Mutating a minibinder against a Streptomyces STAS domain

An arginine on one of the target's helices stood out at this site, where acidic and aromatic side chains of the starting binder converged. The target was a STAS domain-containing protein from Streptomyces, and the binder was 63 residues long. All structures and binding effects described here were computed, and experiments would be needed to confirm them.

Target sequence: MGTRIALSPGGRAATLTVDSDIDDRARPGIESAAARLPFTVRYLTLDLARVDFVDSSLLHVLRTVDLSVSGRGGLLRVRGLRPQPSRLLTLAADLWPEARWQAYAATAGSN

Starting binder sequence: SDEHNFLFYPEDPGDLTEAKVAQIRAALARELKRDGRTDEAPVLEVTPNSVRVRVVPKSEAPQ

Predicted starting complex, target first:
């Protein structure tokens, strides 16, 4: 199981937990799970606490999932960044300062 | 360790320009300097569709 979904009792919040490396092979499964969330979901947490290793696929996943959630009027947050994924987001924030990479990196450090 | 081992590819594979590669290298160098890791250097392996970045000791980096 690389990706798990948990819904709040009212169905307005969901947590998408990734339990694998995030690379090009994992990307379709994560994006598909987000796309299948019920339209009642307005608050999505992407939980990366178990992800040790990512390539730039993480950036593509975040962009796609954020667009999907914000397109329905919802909000995406990231929770739990291990050192390597955190370094990637820091690099991305340096390269694209107007994108949301710094925001994800800053808030994901809190449990 | 593996924390600086990234395979970096754009959504549009043909958009990986020399300018973008230079930006990636400079950003890694800034990160190393900020973290006090002055004896290390970024190494980039570029293909038409991707760049792999790693950080190595300067003694092992190409000139």
């Amino acid at each position: 199981m690389g990706t798990r979904i948990a819904l709040s009792p009212g169905g307005r919040a969901a947590t998408l937990t990734v339990d694998s490396d995030i690379d090009d092979r994992a990307r379709p499964g994560i994006e598909s799970a987000a796309a299948r969330l019920p339209f009642t979901v307005r608050y999505l947490t992407l939980d990366l606490a178990r992800v040790d290793f990512v390539d730039s696929s993480l950036l593509h996943v975040l962009r796609t999932v954020d667009l999907s959630v914000s397109g329905r009027g919802g909000l995406l947050r990231v929770r739990g960044l291990r050192p390597q994924p955190s370094r990637l987001l820091t690099l991305a924030a340096d390269l694209w300062p107007e994108a949301r990479w710094q925001a994800y990196a800053a808030t994901a450090g809190s449990n | 360790s593996d924390e600086h081992n990234f395979l970096f590819y754009p959504e549009d594979p043909g958009d990986l320009t020399e300018a973008k590669v230079a930006q990636i290298r400079a950003a890694l160098a800034r990160e190393l300097k900020r973290d006090g890791r002055t004896d290390e250097a970024p190494v980039l392996e570029v293909t038409p569709n991707s760049v792999r970045v790693r950080v190595v000791p300067k003694s092992e980096a190409p000139q």

The binder's first strand paired its backbone with target S56, while its first helix lay along target R87, L91, D94 and L95. Each round mutated the best design so far and was compared with it.

Round 1. N5L and A27K were made together. The backbone of binder N5 had hydrogen-bonded to target Q84, and A27, on the binder's helix, had rested against target D94. The variant ranked lower and was dropped. No reliable pose emerged, so neither mutation could be singled out, although lysine may have been too long for the space alanine filled.

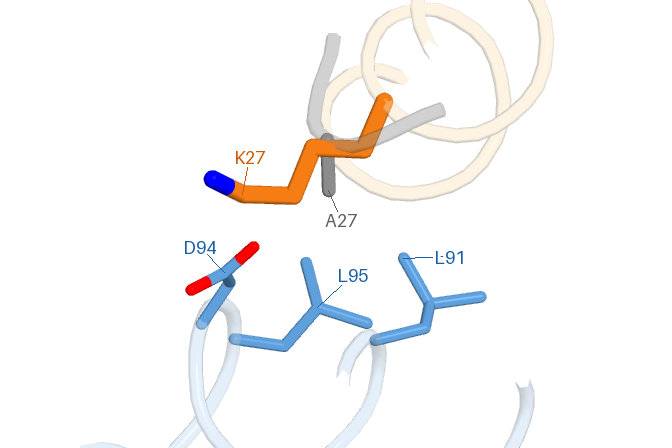
A27K near target L91, D94 and L95, with the old side chain in gray, the new one in orange and target residues in blue. Here and below, any dashes link polar atoms that lie close in one sampled model; a bond that most other predictions lack is treated as absent in the text.

Round 2. F6E was paired with E11I. Binder F6, on the strand, had nestled among target Q84, R87, L88 and L91, while loop residue E11 had formed a salt bridge with target R27 and a hydrogen bond with H60. Predicted binding was far worse, and the complex could not be modelled with confidence. Placing a charge against leucines was a plausible cause, but so was removing E11's polar contacts.

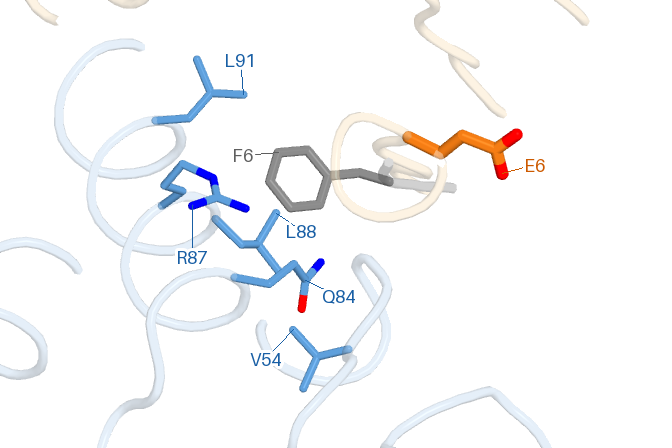
F6E among target V54, Q84, R87, L88 and L91.

Round 3. P13V altered a binder loop residue that had made no lasting contact with the target. The variant ranked far higher and became the best design so far. V13 lay against target W96, and neighboring binder D12 gained a hydrogen bond to target S56. Replacing proline probably let the loop settle differently while offering the tryptophan a nonpolar partner. This apparently outweighed D12's approach to the like-charged target D55 and binder Y9's lost contacts with target D24, S57 and H60.

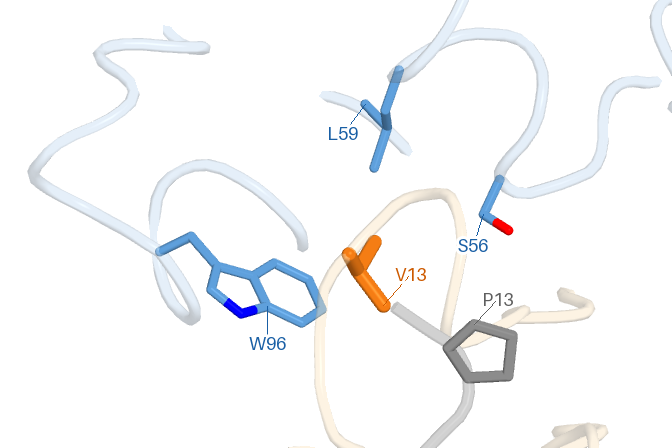
P13V with target S56, L59 and W96, the old binder overlaid on the new pose.

Round 4. K20W and Q23I both changed the binder's helix. K20 had touched target W96 and hydrogen-bonded to the backbone of L95, which Q23 had only grazed. The pair ranked far worse and gave no dependable pose. A rigid tryptophan may have fitted poorly where the flexible lysine lay, though Q23I could also have contributed.

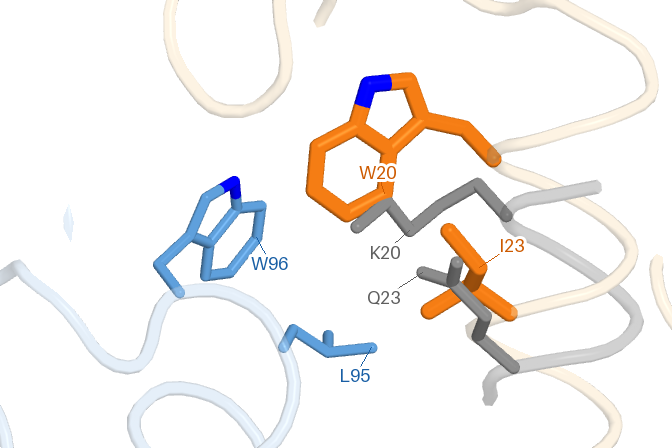
K20W and Q23I beside target L95 and W96.

Round 5. F6Y came with E31M. Binder F6 had sat among target Q84, R87, L88 and L91, and helix residue E31 now only brushed R87, T90 and L91. This design was predicted to bind far worse. Y6 kept the same neighbors and added a hydrogen bond to R87, and M31 touched R87 and L91. However, binder E3 lost contact with target P83 and R87, and binder F8 with L91. One or both replacements may have nudged the strand out of place.

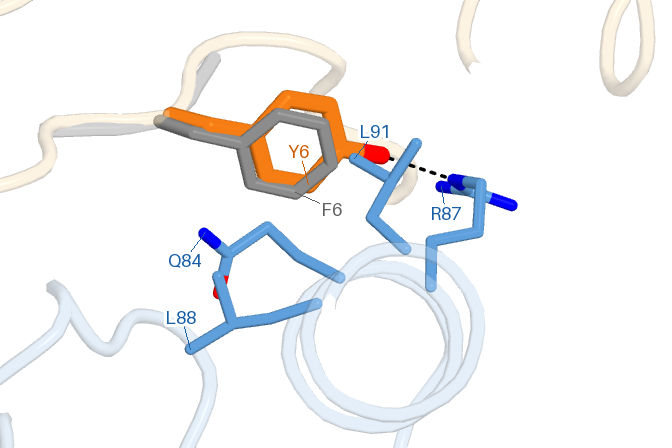
F6Y with target Q84, R87, L88 and L91.

Round 6. E31L alone replaced the binder glutamate that skimmed target R87, T90 and L91. It ranked lower and was not kept. L31 leaned on R87 and T90, and binder A27 met target D94, but binder F8 parted from target W96 and binder D12 from target H60 and R63. In this background, closer helix contact seemed to come at the expense of the strand and loop.

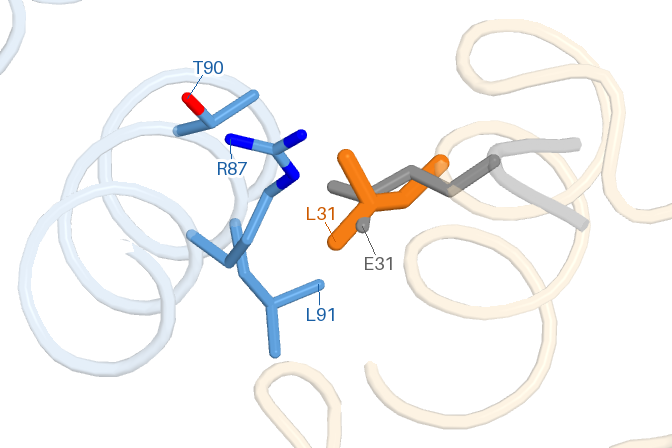
E31L near target R87, T90 and L91.

Round 7. K20R exchanged one positive side chain for another where the binder's lysine had touched target W96 and bonded to the L95 backbone. The arginine version ranked worse. R20 still reached W96, but the hydrogen bond disappeared, as did binder F8's contact with W96. Although binder E31 gained a salt bridge to target R87, the larger side chain may have disturbed the fit around the tryptophan.

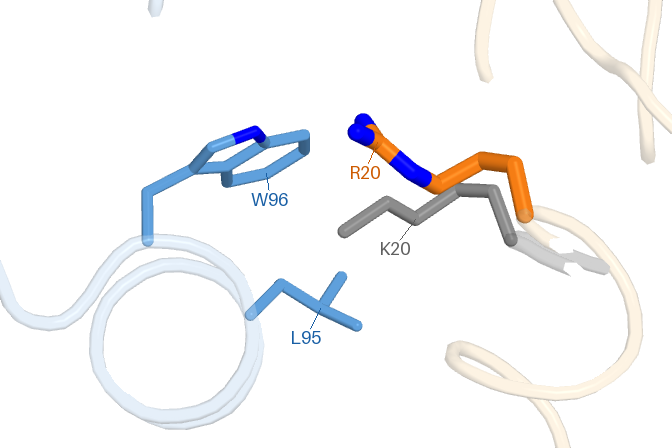
K20R next to target L95 and W96.

Round 8. H4Y changed a binder loop residue that had rested on target R87. The ranking was essentially unchanged, and histidine stayed. Y4 kept the contact and added a hydrogen bond to R87, while binder E31 formed a salt bridge with the same arginine. Such polar contacts compete with water, which may explain the lack of benefit.

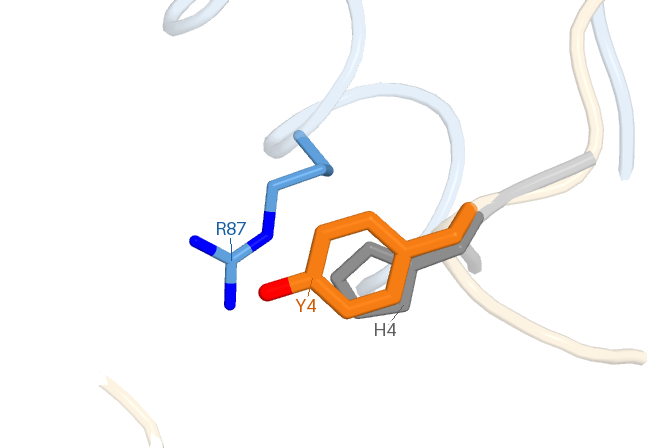
H4Y beside target R87.

Round 9. N5R and Y9R changed the loops flanking the binder's strand. Through their backbones, N5 had hydrogen-bonded to target Q84 and Y9 to S56, and Y9 had also touched D55. The pair was predicted to bind better and was carried forward. Both backbone bonds survived. R5 lay against target F53, while R9 formed salt bridges with target D24 and D55 and a hydrogen bond with S57. Arginine plausibly suited that acidic patch, though the gain belonged to the two mutations jointly.

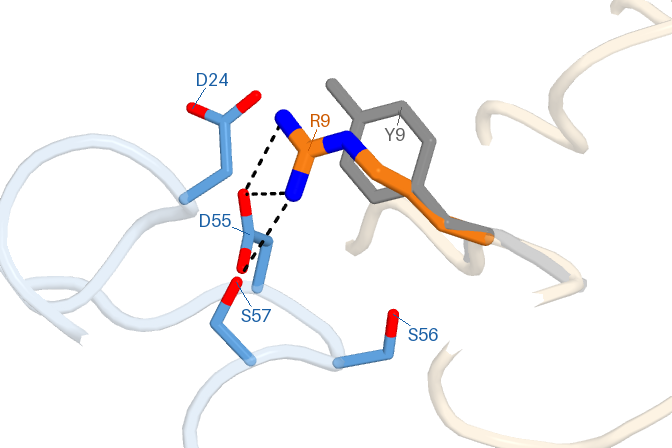
Y9R with target D24, D55, S56 and S57.

Round 10. H4Y and E31L were combined on the design carrying V13, R5 and R9. Binder H4 had touched target R87, and E31 had been salt-bridged to it. The combination ranked higher, and both mutations were kept. Y4 hydrogen-bonded to R87, L31 lay against it, and binder A27 gained contact with target D94. Tyrosine may have supplied a polar partner while leucine covered the arginine's hydrocarbon stem. Neither had helped alone, but the background had also changed, so cooperation between them remained an inference.

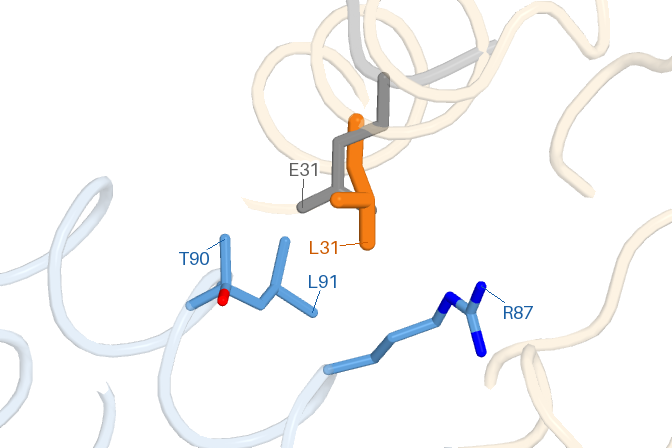
E31L with target R87, T90 and L91.

Round 11. Q23E was paired with K58A. Binder Q23 had grazed target L95, and K58, in a binder loop, had had no persistent target partner. The variant ranked about level and was not adopted. E23 still only grazed L95 and A58 gained no steady contact, suggesting that both were peripheral.

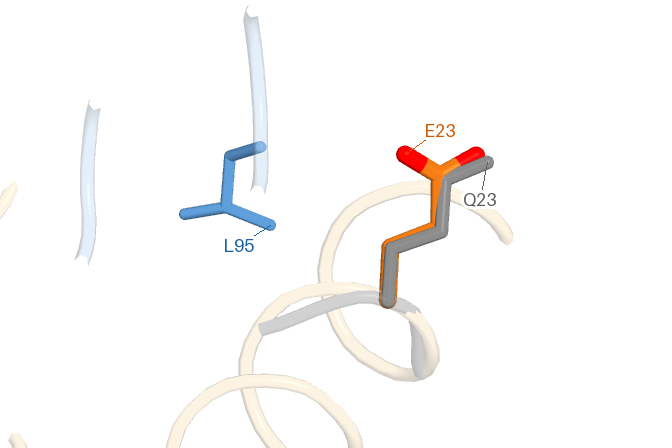
Q23E near target L95.

Round 12. R9T and A27V came together. Binder R9 had touched target D24, formed a salt bridge with D55 and hydrogen-bonded to S56 and S57, while A27 had sat against target D94 and L95. The result ranked far lower. T9 kept only the backbone bond to S56, and V27 touched L91 and D94. Short, neutral threonine probably could not serve the acidic patch, although valine's extra bulk may also have mattered.

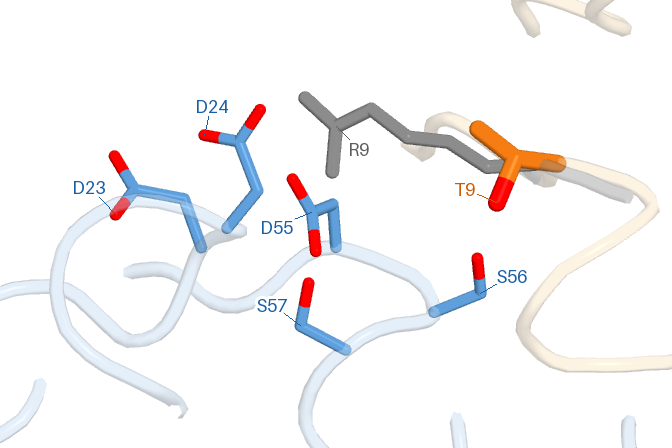
R9T with target D23, D24, D55, S56 and S57.

Round 13. R9Y and V13P restored starting residues where binder R9 had engaged target D24, D55, S56 and S57, and V13 had touched W96. Predicted binding became far worse. Y9 touched D55 and kept the backbone bond to S56 but had no salt bridge, P13 left W96, and binder L7 lost contact with D55 and a hydrogen bond to S56. This agreed with rounds 3 and 9, without showing how the cost was divided.

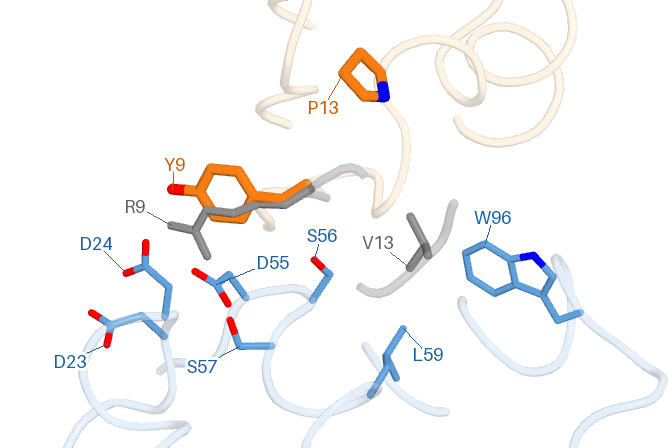
R9Y and V13P with target D23, D24, D55, S56, S57, L59 and W96.

Round 14. F8D was made with L28F. On the binder's strand, F8 had contacted target L88 and W96, and on its helix, L28 had contacted target L91. The variant ranked far worse, with no trustworthy pose. Aspartate was probably unwelcome on this hydrophobic surface, and phenylalanine may have crowded L91, but the effects were not separated.

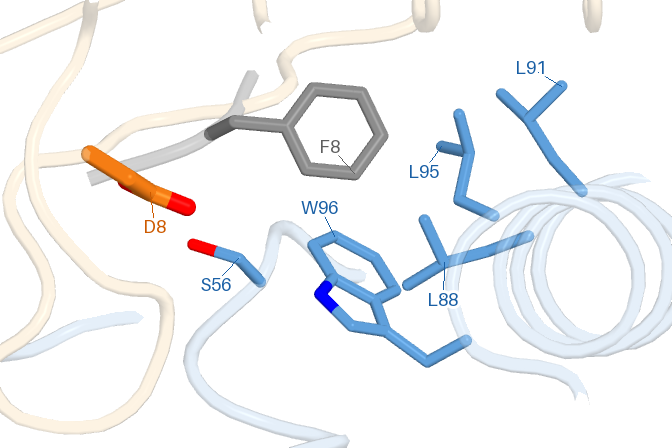
F8D with target S56, L88, L91, L95 and W96, the variant overlaid on the earlier design's pose.

Round 15. N49E added a negative charge to a binder loop position with no regular target contact. The ranking hardly moved, and asparagine was retained. E49 found no partner either, probably being too distant to matter. Binder E3 lost some contact with target R87, without evident cost.

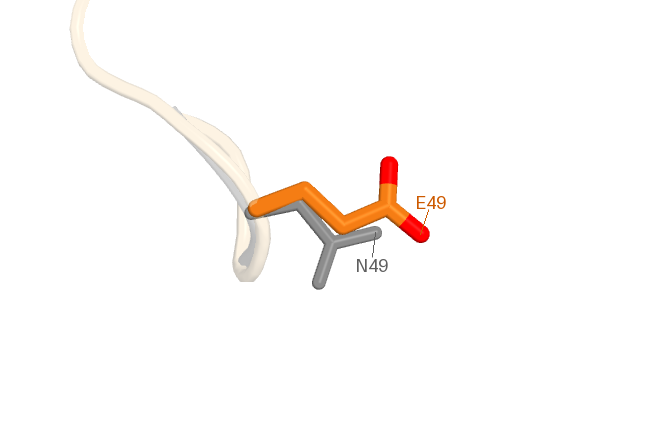
N49E, with no target residue near enough to draw.

Round 16. Q23E was made alone, at the binder position that lightly touched target L95. It ranked about the same and was not kept. E23 remained just as marginal a contact, consistent with round 11.

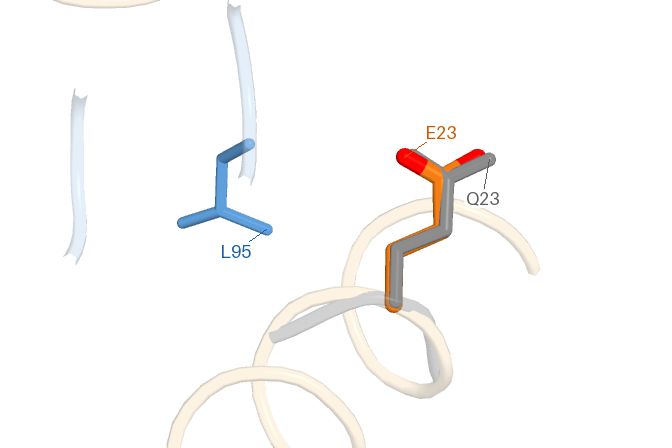
Q23E beside target L95.

The best design overall was the one from round 10, carrying H4Y, N5R, Y9R, P13V and E31L. It ranked far higher than the start, and its interface was modelled with confidence.

Final binder sequence: SDEYRFLFRPEDVGDLTEAKVAQIRAALARLLKRDGRTDEAPVLEVTPNSVRVRVVPKSEAPQ

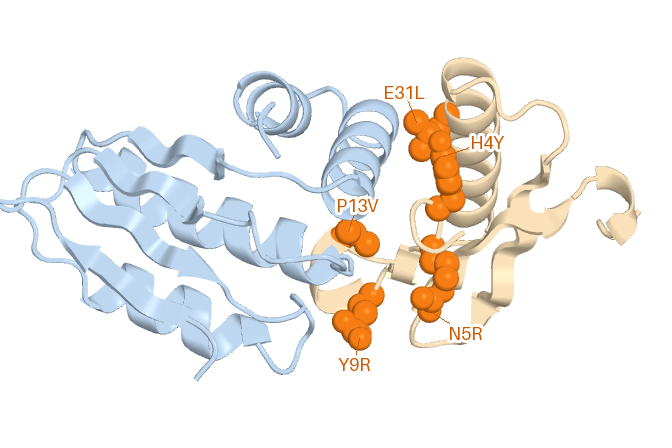
The final complex, with the target in pale blue, the binder in pale orange and side chains differing from the start as orange spheres.

Against this target, the predictions favored a hydrophobic center with polar partners around it. Binder F6, F8, I24 and L28 covered target L88, L91, L95 and W96, while the L7 backbone paired with target S56. The clearest single gain came from nonpolar valine replacing proline at binder position 13, beside W96. The best designs had arginine at position 9, facing target D24 and D55, introduced together with arginine at position 5, beside target F53. Target R87 was best served by binder Y4 and L31 together, alongside salt bridges from E3 and D35, while binder R30 paired with target D94.

The predictions argued against acidic residues at binder positions 6 and 8, tyrosine at 6, larger side chains at 27 and 28, and neutral residues at 9, although all that evidence came from paired mutations. They also favored lysine over arginine at position 20. The charge changes at positions 23, 49 and 58, at or beyond the rim, made little predicted difference.